# Mutating a minibinder against profilin

The target was profilin: MNQIQSLLNDCLIKTKHVEHAAIIKLKDETVWASTLGFNLQPQHALLLSSAFFKNLLHVRREGLYFKEKHYKCVRADECSIYLKNEDRGLIAVKTDSYILVATYSEGMYPSVCVEAVEKLVYLRKPA

The starting minibinder was: LRELIEELRIFKIFRRRTLRRLAYYRRLLRAMGYSSAEIKMIIRQLQRDLAEVNRDIRETERRIRMARAA

This is the structural model for those sequences.
């Protein structure tokens, strides 16, 4: 398990309020690391990158189909997209070099998930 | 009601991030070699993001008050 994989587990999964997480490199839109069971494919990485760079207004209005579910947009800006489908949700946060994506499922607190994601992005500022 | 409270907490988290970036980014971006024009554009976008999340917070607070009064 690489160092990035360990950060995802220790900082996100261990909170018990993050179901799955992954890091996508912006340079080539590939999955750099992913937690067990998330099963992100290249098309998922492209969709999230496109949501930030090409489709942000559409995401705000129409939400996003991601992994066979339609998520409604709660908030979207250039740095973050928060999506919700009933008691499940997805938060994506973009930096200059990567997107950190995390999900939560029924029984998890969305605010704890979002806080953990934002805290990890803040602590891993570009050098 | 609980859903609205969770959304408010999330919007406040996003506001805190934006405020930290506004306090910080001019110096960081200059140190990374960004031009003054590039920095100005990034800061203006952060200011727009702040205004937008402040609107979301005010609207969510209003909805919570209405739900509690009902």
């Amino acid at each position: 398990m690489n160092q990035i994989q360990s950060l995802l587990n220790d900082c996100l999964i261990k909170t018990k309020h993050v179901e799955h997480a992954a890091i996508i490199k912006l340079k080539d839109e590939t999955v750099w690391a992913s937690t067990l069971g998330f099963n992100l494919q290249p098309q998922h990485a492209l969709l999230l990158s496109s949501a930030f760079f090409k489709n942000l207004l559409h995401v705000r209005r129409e939400g996003l189909y991601f992994k066979e579910k339609h998520y409604k947009c709660v908030r979207a800006d250039e740095c973050s997209i928060y999506l919700k489908n009933e008691d499940r949700g997805l938060i994506a946060v973009k930096t200059d070099s990567y997107i950190l994506v995390a999900t939560y499922s029924e029984g998890m607190y969305p605010s704890v998930c979002v806080e953990a994601v934002e805290k990890l992005v803040y602590l891993r500022k570009p050098a | 009601l609980r859903e609205l409270i969770e959304e408010l907490r999330i919007f406040k988290i996003f506001r805190r991030r934006t405020l930290r970036r506004l306090a910080y980014y001019r110096r960081l971006l200059r140190a990374m070699g960004y031009s003054s024009a590039e920095i100005k554009m990034i800061i203006r976008q952060l200011q727009r993001d702040l205004a937008e999340v402040n609107r979301d917070i005010r609207e969510t607070e209003r909805r919570i008050r209405m739900a509690r009064a009902a």

Every structure and every change in binding described here came from a computational model, and none was observed in an experiment.

## Arg2 to Met and Glu52 to Trp

After Arg2 to Met and Glu52 to Trp in the binder, binding to profilin was predicted to be reduced. Glu52, on the second helix, had formed a salt bridge with profilin's Arg60, while Arg2, on the first, had no regular partner. The mutant could not be placed reliably on the target. Trading a charge pair for a bulky ring was the likelier cause, although the two mutations were not separated.

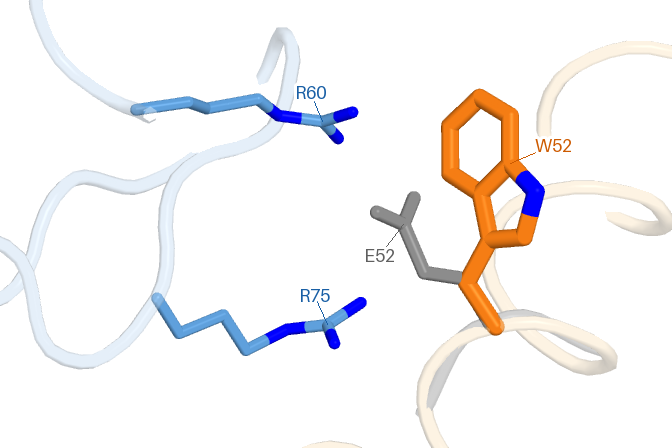
Glu52 to Trp, overlaid on the earlier pose, with the old side chain gray, the new one orange, and profilin's Arg60 and Arg75 blue. These views use one predicted model apiece and draw its polar contacts as dashes; the text counts only contacts that most of the models share.

## Ile10 to Ala and Gln45 to Asn

The next mutant, Ile10 to Ala with Gln45 to Asn, was classed by the prediction as affinity-reducing. Ile10, on the first helix, had nestled against profilin's Tyr82, Pro110, Ser111 and Val114, whereas Gln45, on the second, only grazed the target's Glu78. No dependable complex emerged, but alanine was probably too small to cover that largely nonpolar patch.

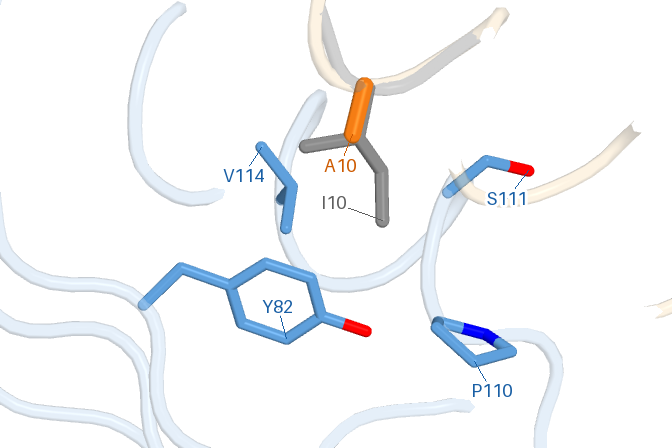
Ile10 to Ala, overlaid on the earlier pose, with profilin's Tyr82, Pro110, Ser111 and Val114.

## Ile10 to Trp

Changing Ile10 to Trp, with nothing else altered, left a weaker predicted binder. The model no longer settled on a clear binding position. Here the loss could be pinned on position 10, and the natural reading was that tryptophan's broad, rigid ring did not fit where isoleucine had. Being hydrophobic was evidently not enough.

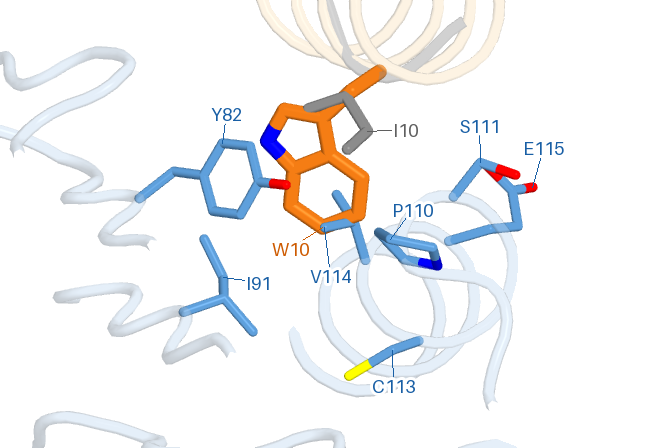
Ile10 to Trp, overlaid on the earlier pose, among profilin residues including Tyr82, Pro110, Ser111 and Val114.

## Glu3 to Asp

Glu3 to Asp was computed to be unfavorable for binding. Near the start of the first helix, Glu3 had made a salt bridge with profilin's Lys84. Aspartate kept the charge but was a carbon shorter and less suited to a helix. Either difference might have mattered, but the mutant's placement was too uncertain to tell.

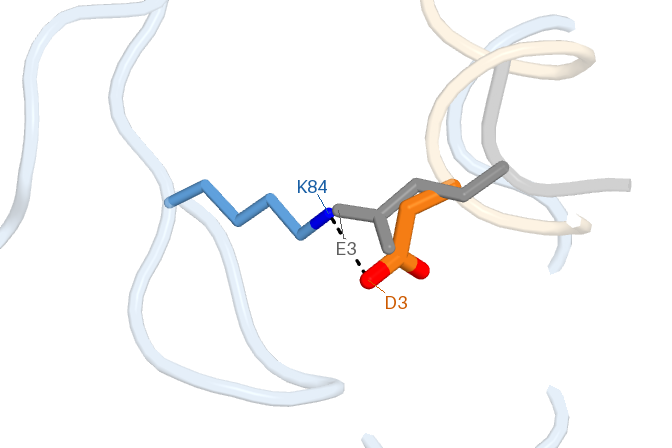
Glu3 to Asp, with profilin's Lys84.

## Arg16 to Ala and Glu52 to Phe

Predicted binding fell after Arg16 to Ala and Glu52 to Phe. Each helix gave up a charged residue: Arg16 had paired with profilin's Glu115, and Glu52 with its Arg60. Neither replacement could form a salt bridge, which plausibly explained the loss, though there was no trustworthy structure of the mutant to check.

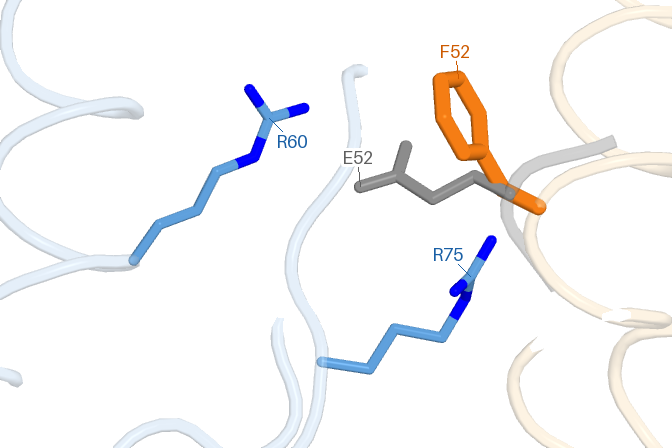
Glu52 to Phe, with profilin's Arg60 and Arg75.

## Tyr24 to Phe and Ala31 to Gln

The mutant carrying Tyr24 to Phe and Ala31 to Gln, both on the first helix, was modelled as affinity-reducing. Tyr24 had leaned against profilin's Lys125 and hydrogen-bonded to it, while Ala31 had no lasting contact. The mutant's binding position was unresolved, so the missing hydroxyl was only a candidate explanation. The starting design remained the running best.

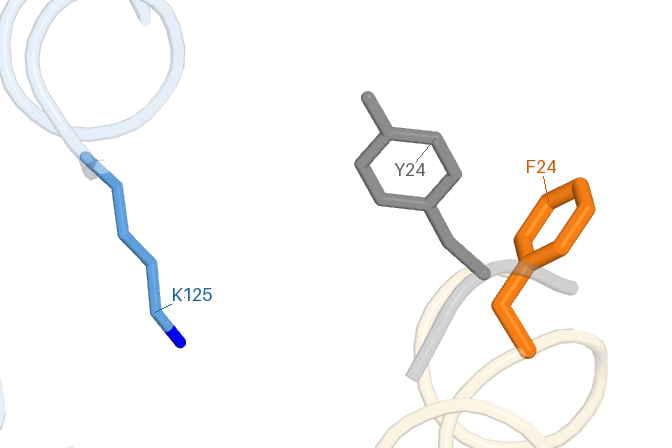
Tyr24 to Phe, with profilin's Lys125.

## Phe14 to Tyr and Arg17 to Lys

Changing Phe14 to Tyr and Arg17 to Lys gave a stronger predicted binder, which became the running best. Midway along the first helix, Phe14 had rested against profilin's Arg75, Tyr82, Ile91, Val114 and Glu118. Tyrosine lay against Arg75, Asp77 and Tyr82 and added a hydrogen bond to Asp77. Lys17 kept arginine's hydrogen bond to the target's Ser80 and salt bridge to Glu118, but dropped its bridge to Asp77.

Elsewhere, the binder's Arg21 gained salt bridges to profilin's Asp77 and Glu78, and its Glu3 lost the bridge to Lys84. Its Asp49 lost a backbone hydrogen bond to the target's Arg75 and came near the like-charged Glu78. A ring with a polar tip may have suited this partly acidic surface, but the credit belonged to the pair.

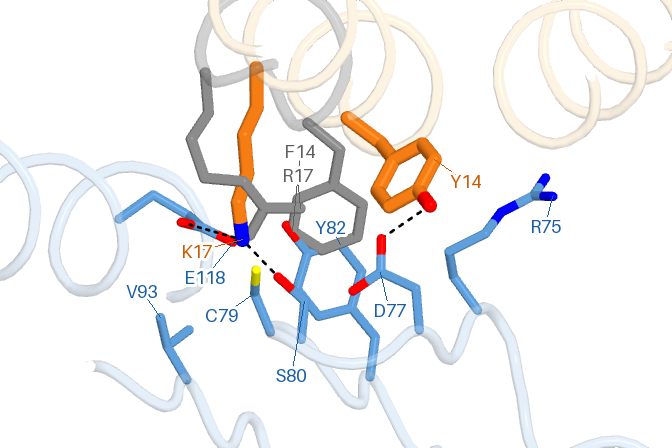
Phe14 to Tyr and Arg17 to Lys, with profilin residues including Arg75, Asp77, Ser80, Tyr82 and Glu118.

## Phe11 to Tyr and Tyr14 to Phe

Phe11 to Tyr with Tyr14 to Phe was predicted to be strongly unfavorable. Phe11, on the first helix, had only brushed profilin's Val74 and Arg75, and reverting position 14 removed the hydroxyl available to the target's Asp77. That fitted a role for the hydrogen bond, but no convincing complex was found, and Tyr11 could also have done harm.

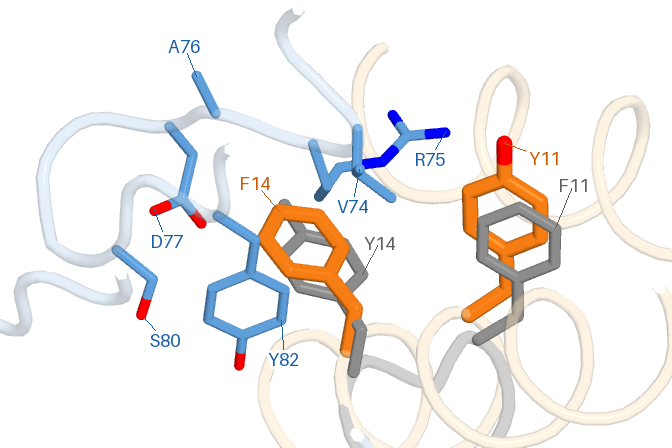
Phe11 to Tyr and Tyr14 to Phe, with profilin residues including Val74, Arg75, Asp77 and Tyr82.

## Tyr14 to Asn and Val53 to Trp

Computed binding dropped sharply after Tyr14 to Asn and Val53 to Trp. Both Tyr14 and the second helix's Val53 had pressed against profilin's Arg75. Asparagine was polar but lacked tyrosine's reach and flat surface, while tryptophan may have crowded the arginine. With the mutant's position in doubt, both remained inferences.

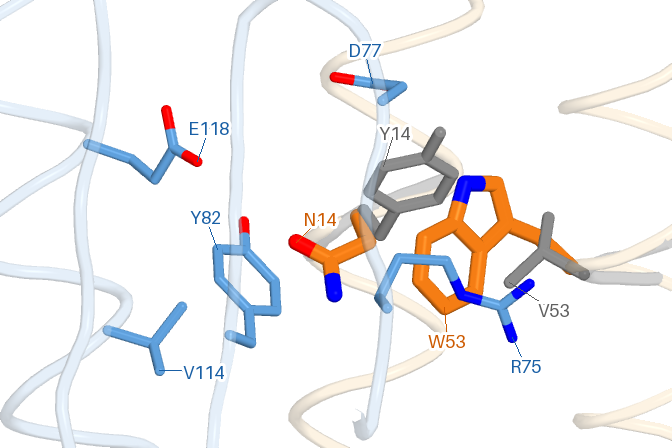
Tyr14 to Asn and Val53 to Trp, overlaid on the earlier pose, with profilin residues including Arg75, Asp77 and Tyr82.

## Tyr34 to Gly and Arg55 to Val

The mutant with Tyr34 to Gly and Arg55 to Val was predicted to be strongly affinity-enhancing, and both mutations joined the running best. Position 34 lay in the connecting loop and position 55 on the second helix, and neither engaged profilin consistently, before or after. The binder's Glu3 regained its salt bridge to profilin's Lys84, while its Arg21 lost the one to Asp77. These contacts did not explain so large a gain. Perhaps glycine eased the turn between the helices, but it was never tested alone.

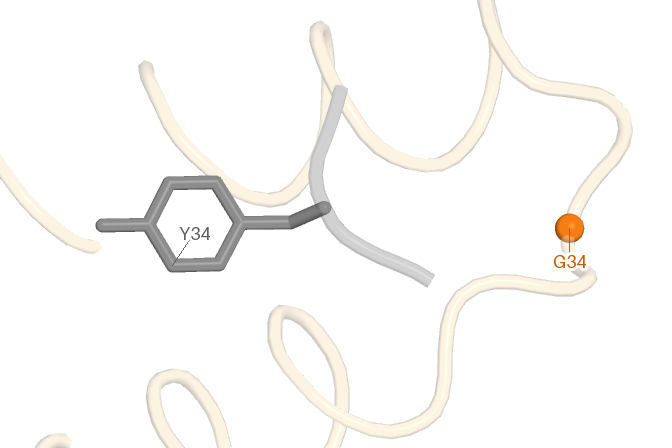
Tyr34 to Gly, with the old binder overlaid on the new pose and no profilin residue near enough to draw.

## Asp49 to Asn

Changing Asp49 to Asn left the design a stronger binder in the model, and this mutant became the running best. On the second helix, Asp49 had held a negative charge close to profilin's Asp77. Asparagine, nearly the same size but neutral, hydrogen-bonded to that same residue. This lone mutation apparently turned a repulsion into an attraction.

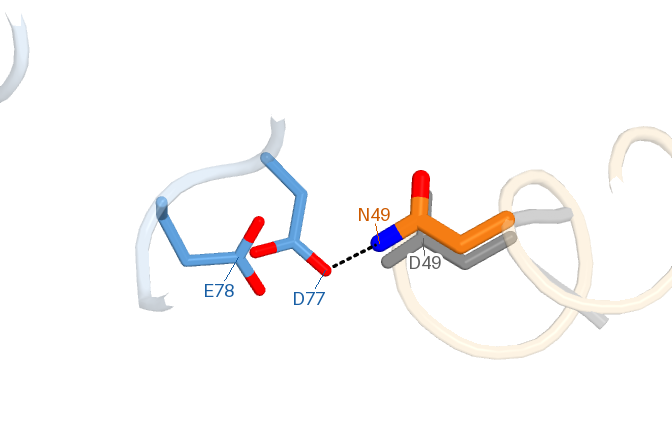
Asp49 to Asn, with profilin's Asp77 and Glu78.

## Tyr24 to Val and Leu46 to Tyr

Tyr24 to Val with Leu46 to Tyr was unfavorable for predicted binding. By then Tyr24 rested on profilin's Ala127, and valine did too. On the second helix, Tyr46 turned leucine's glancing contact with the target's Glu78 into a hydrogen bond. However, the binder's Arg21 lost its salt bridge to that glutamate, its Lys17 switched from profilin's Glu118 to Asp77, and its Phe11 left the target's Val74. The new bond seemingly did not repay those disturbances.

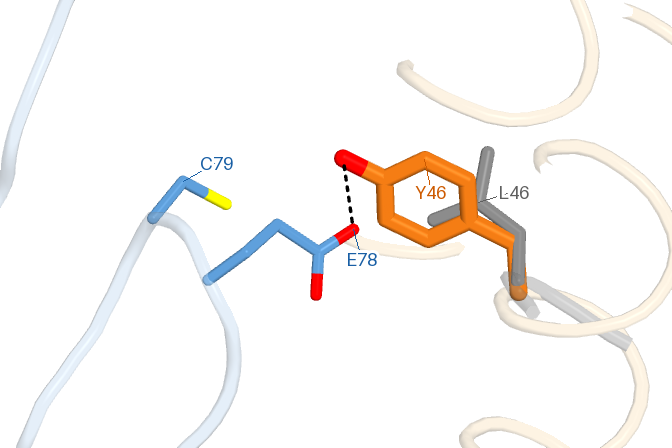
Leu46 to Tyr, with profilin's Glu78 and Cys79.

## Tyr14 to Trp and Tyr24 to His

Modelled binding was greatly reduced after Tyr14 to Trp and Tyr24 to His. Tryptophan spread across profilin's Arg75, Ala76, Asp77, Ser80 and Tyr82 but made no hydrogen bond to Asp77, and His24 lost touch with the target's Ala127. The binder's Lys17 gave up its bonds to profilin's Ser80 and Glu118 and paired with Asp77, as did the binder's Arg21, while Phe11 came away from the target's Val74. The larger ring may have upset the surrounding polar network, though histidine could have shared the blame.

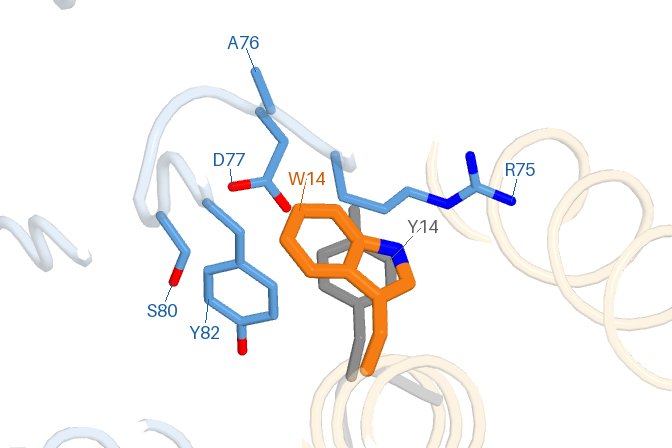
Tyr14 to Trp, with profilin's Arg75, Ala76, Asp77, Ser80 and Tyr82.

## Tyr24 to Phe and Gln47 to Glu

The mutant combining Tyr24 to Phe and Gln47 to Glu was computed to be about affinity-neutral and was not kept. Phenylalanine sat against profilin's Ala127 as tyrosine had, and position 47, on the second helix, had no stable partner either way. Tyr24 to Phe had earlier been part of a losing pair, when tyrosine bonded to the target's Lys125. In this setting, the hydroxyl appeared dispensable.

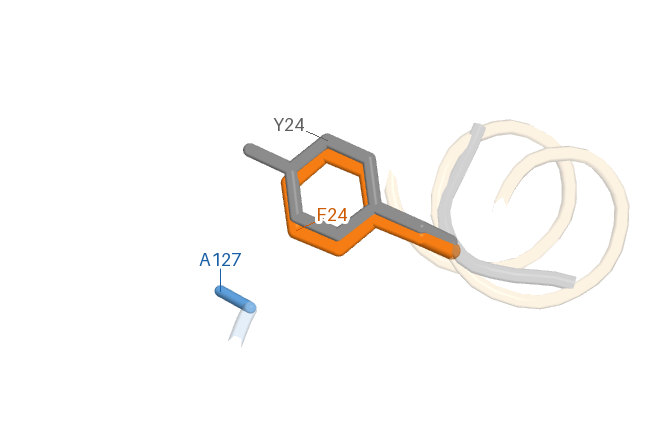
Tyr24 to Phe, with profilin's Ala127.

## Leu29 to Tyr and Gln47 to Glu

Changing Leu29 to Tyr and Gln47 to Glu left a predicted binder about as good as the running best, which stayed in place. Neither position 29, on the first helix, nor position 47 made persistent contact with profilin before or after, which probably explained why a new ring and a new charge were tolerated.

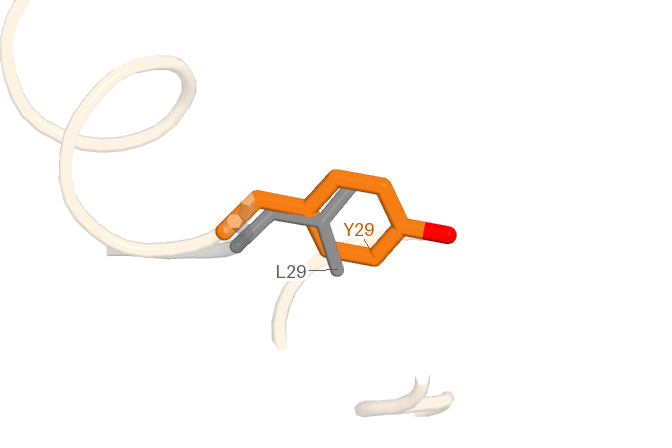
Leu29 to Tyr, with no profilin residue near enough to draw.

## Ile39 to Val

Ile39 to Val was essentially neutral for predicted binding and was not carried forward. Neither side chain at this second-helix position engaged the target, so trimming a carbon presumably left the interface alone.

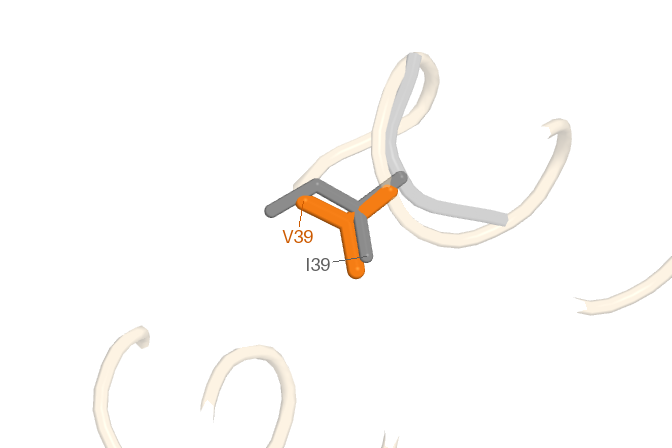
Ile39 to Val, with no profilin residue close enough to show.

## What the predictions favored

The overall best design carried Phe14 to Tyr, Arg17 to Lys, Tyr34 to Gly, Asp49 to Asn and Arg55 to Val. Its interface was modelled with confidence, and it was predicted to bind far better than the start.

Its sequence was: LRELIEELRIFKIYRRKTLRRLAYYRRLLRAMGGSSAEIKMIIRQLQRNLAEVNVDIRETERRIRMARAA

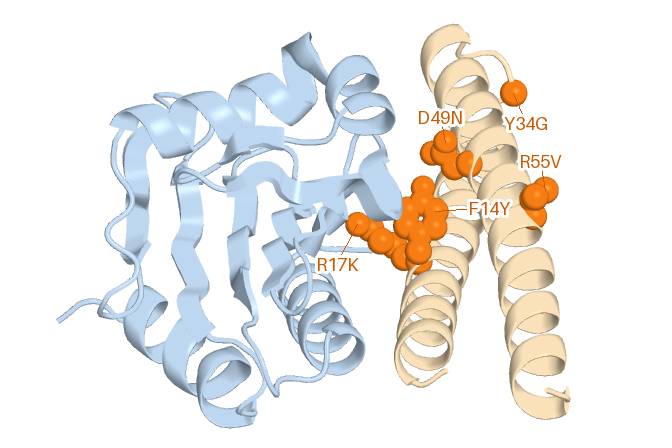
The whole final complex, with profilin pale blue, the binder pale orange and the side chains that differ from the start as orange spheres.

On the binder's first helix, the predictions favored a medium-sized hydrophobic residue, Ile10, against profilin's Tyr82, Pro110 and Val114, with the binder's Ile13 packed nearby and its Glu6 bonded to the target's Ser111. At position 14 they favored tyrosine, which could both pack and hydrogen-bond to profilin's Asp77. The binder's positive Arg16, Lys17 and Arg21 met the target's Glu115, Glu118 and Glu78, respectively.

On the second helix, they favored a neutral hydrogen-bonding residue at position 49. The binder's acidic Glu52 and Asp56 both paired with profilin's Arg75, with Glu52 also reaching its Arg60, and the binder's compact Val53 packed alongside.

The things to avoid, on these predictions, were tryptophan at position 10, a shorter acid at position 3, and a negative charge beside profilin's Asp77. Less certainly, because the mutations came in pairs, they argued against shrinking Ile10, replacing Tyr14, or putting large aromatics at positions 52 and 53. They also favored keeping Gly34 and Val55 together, even though neither had a steady hold on the target.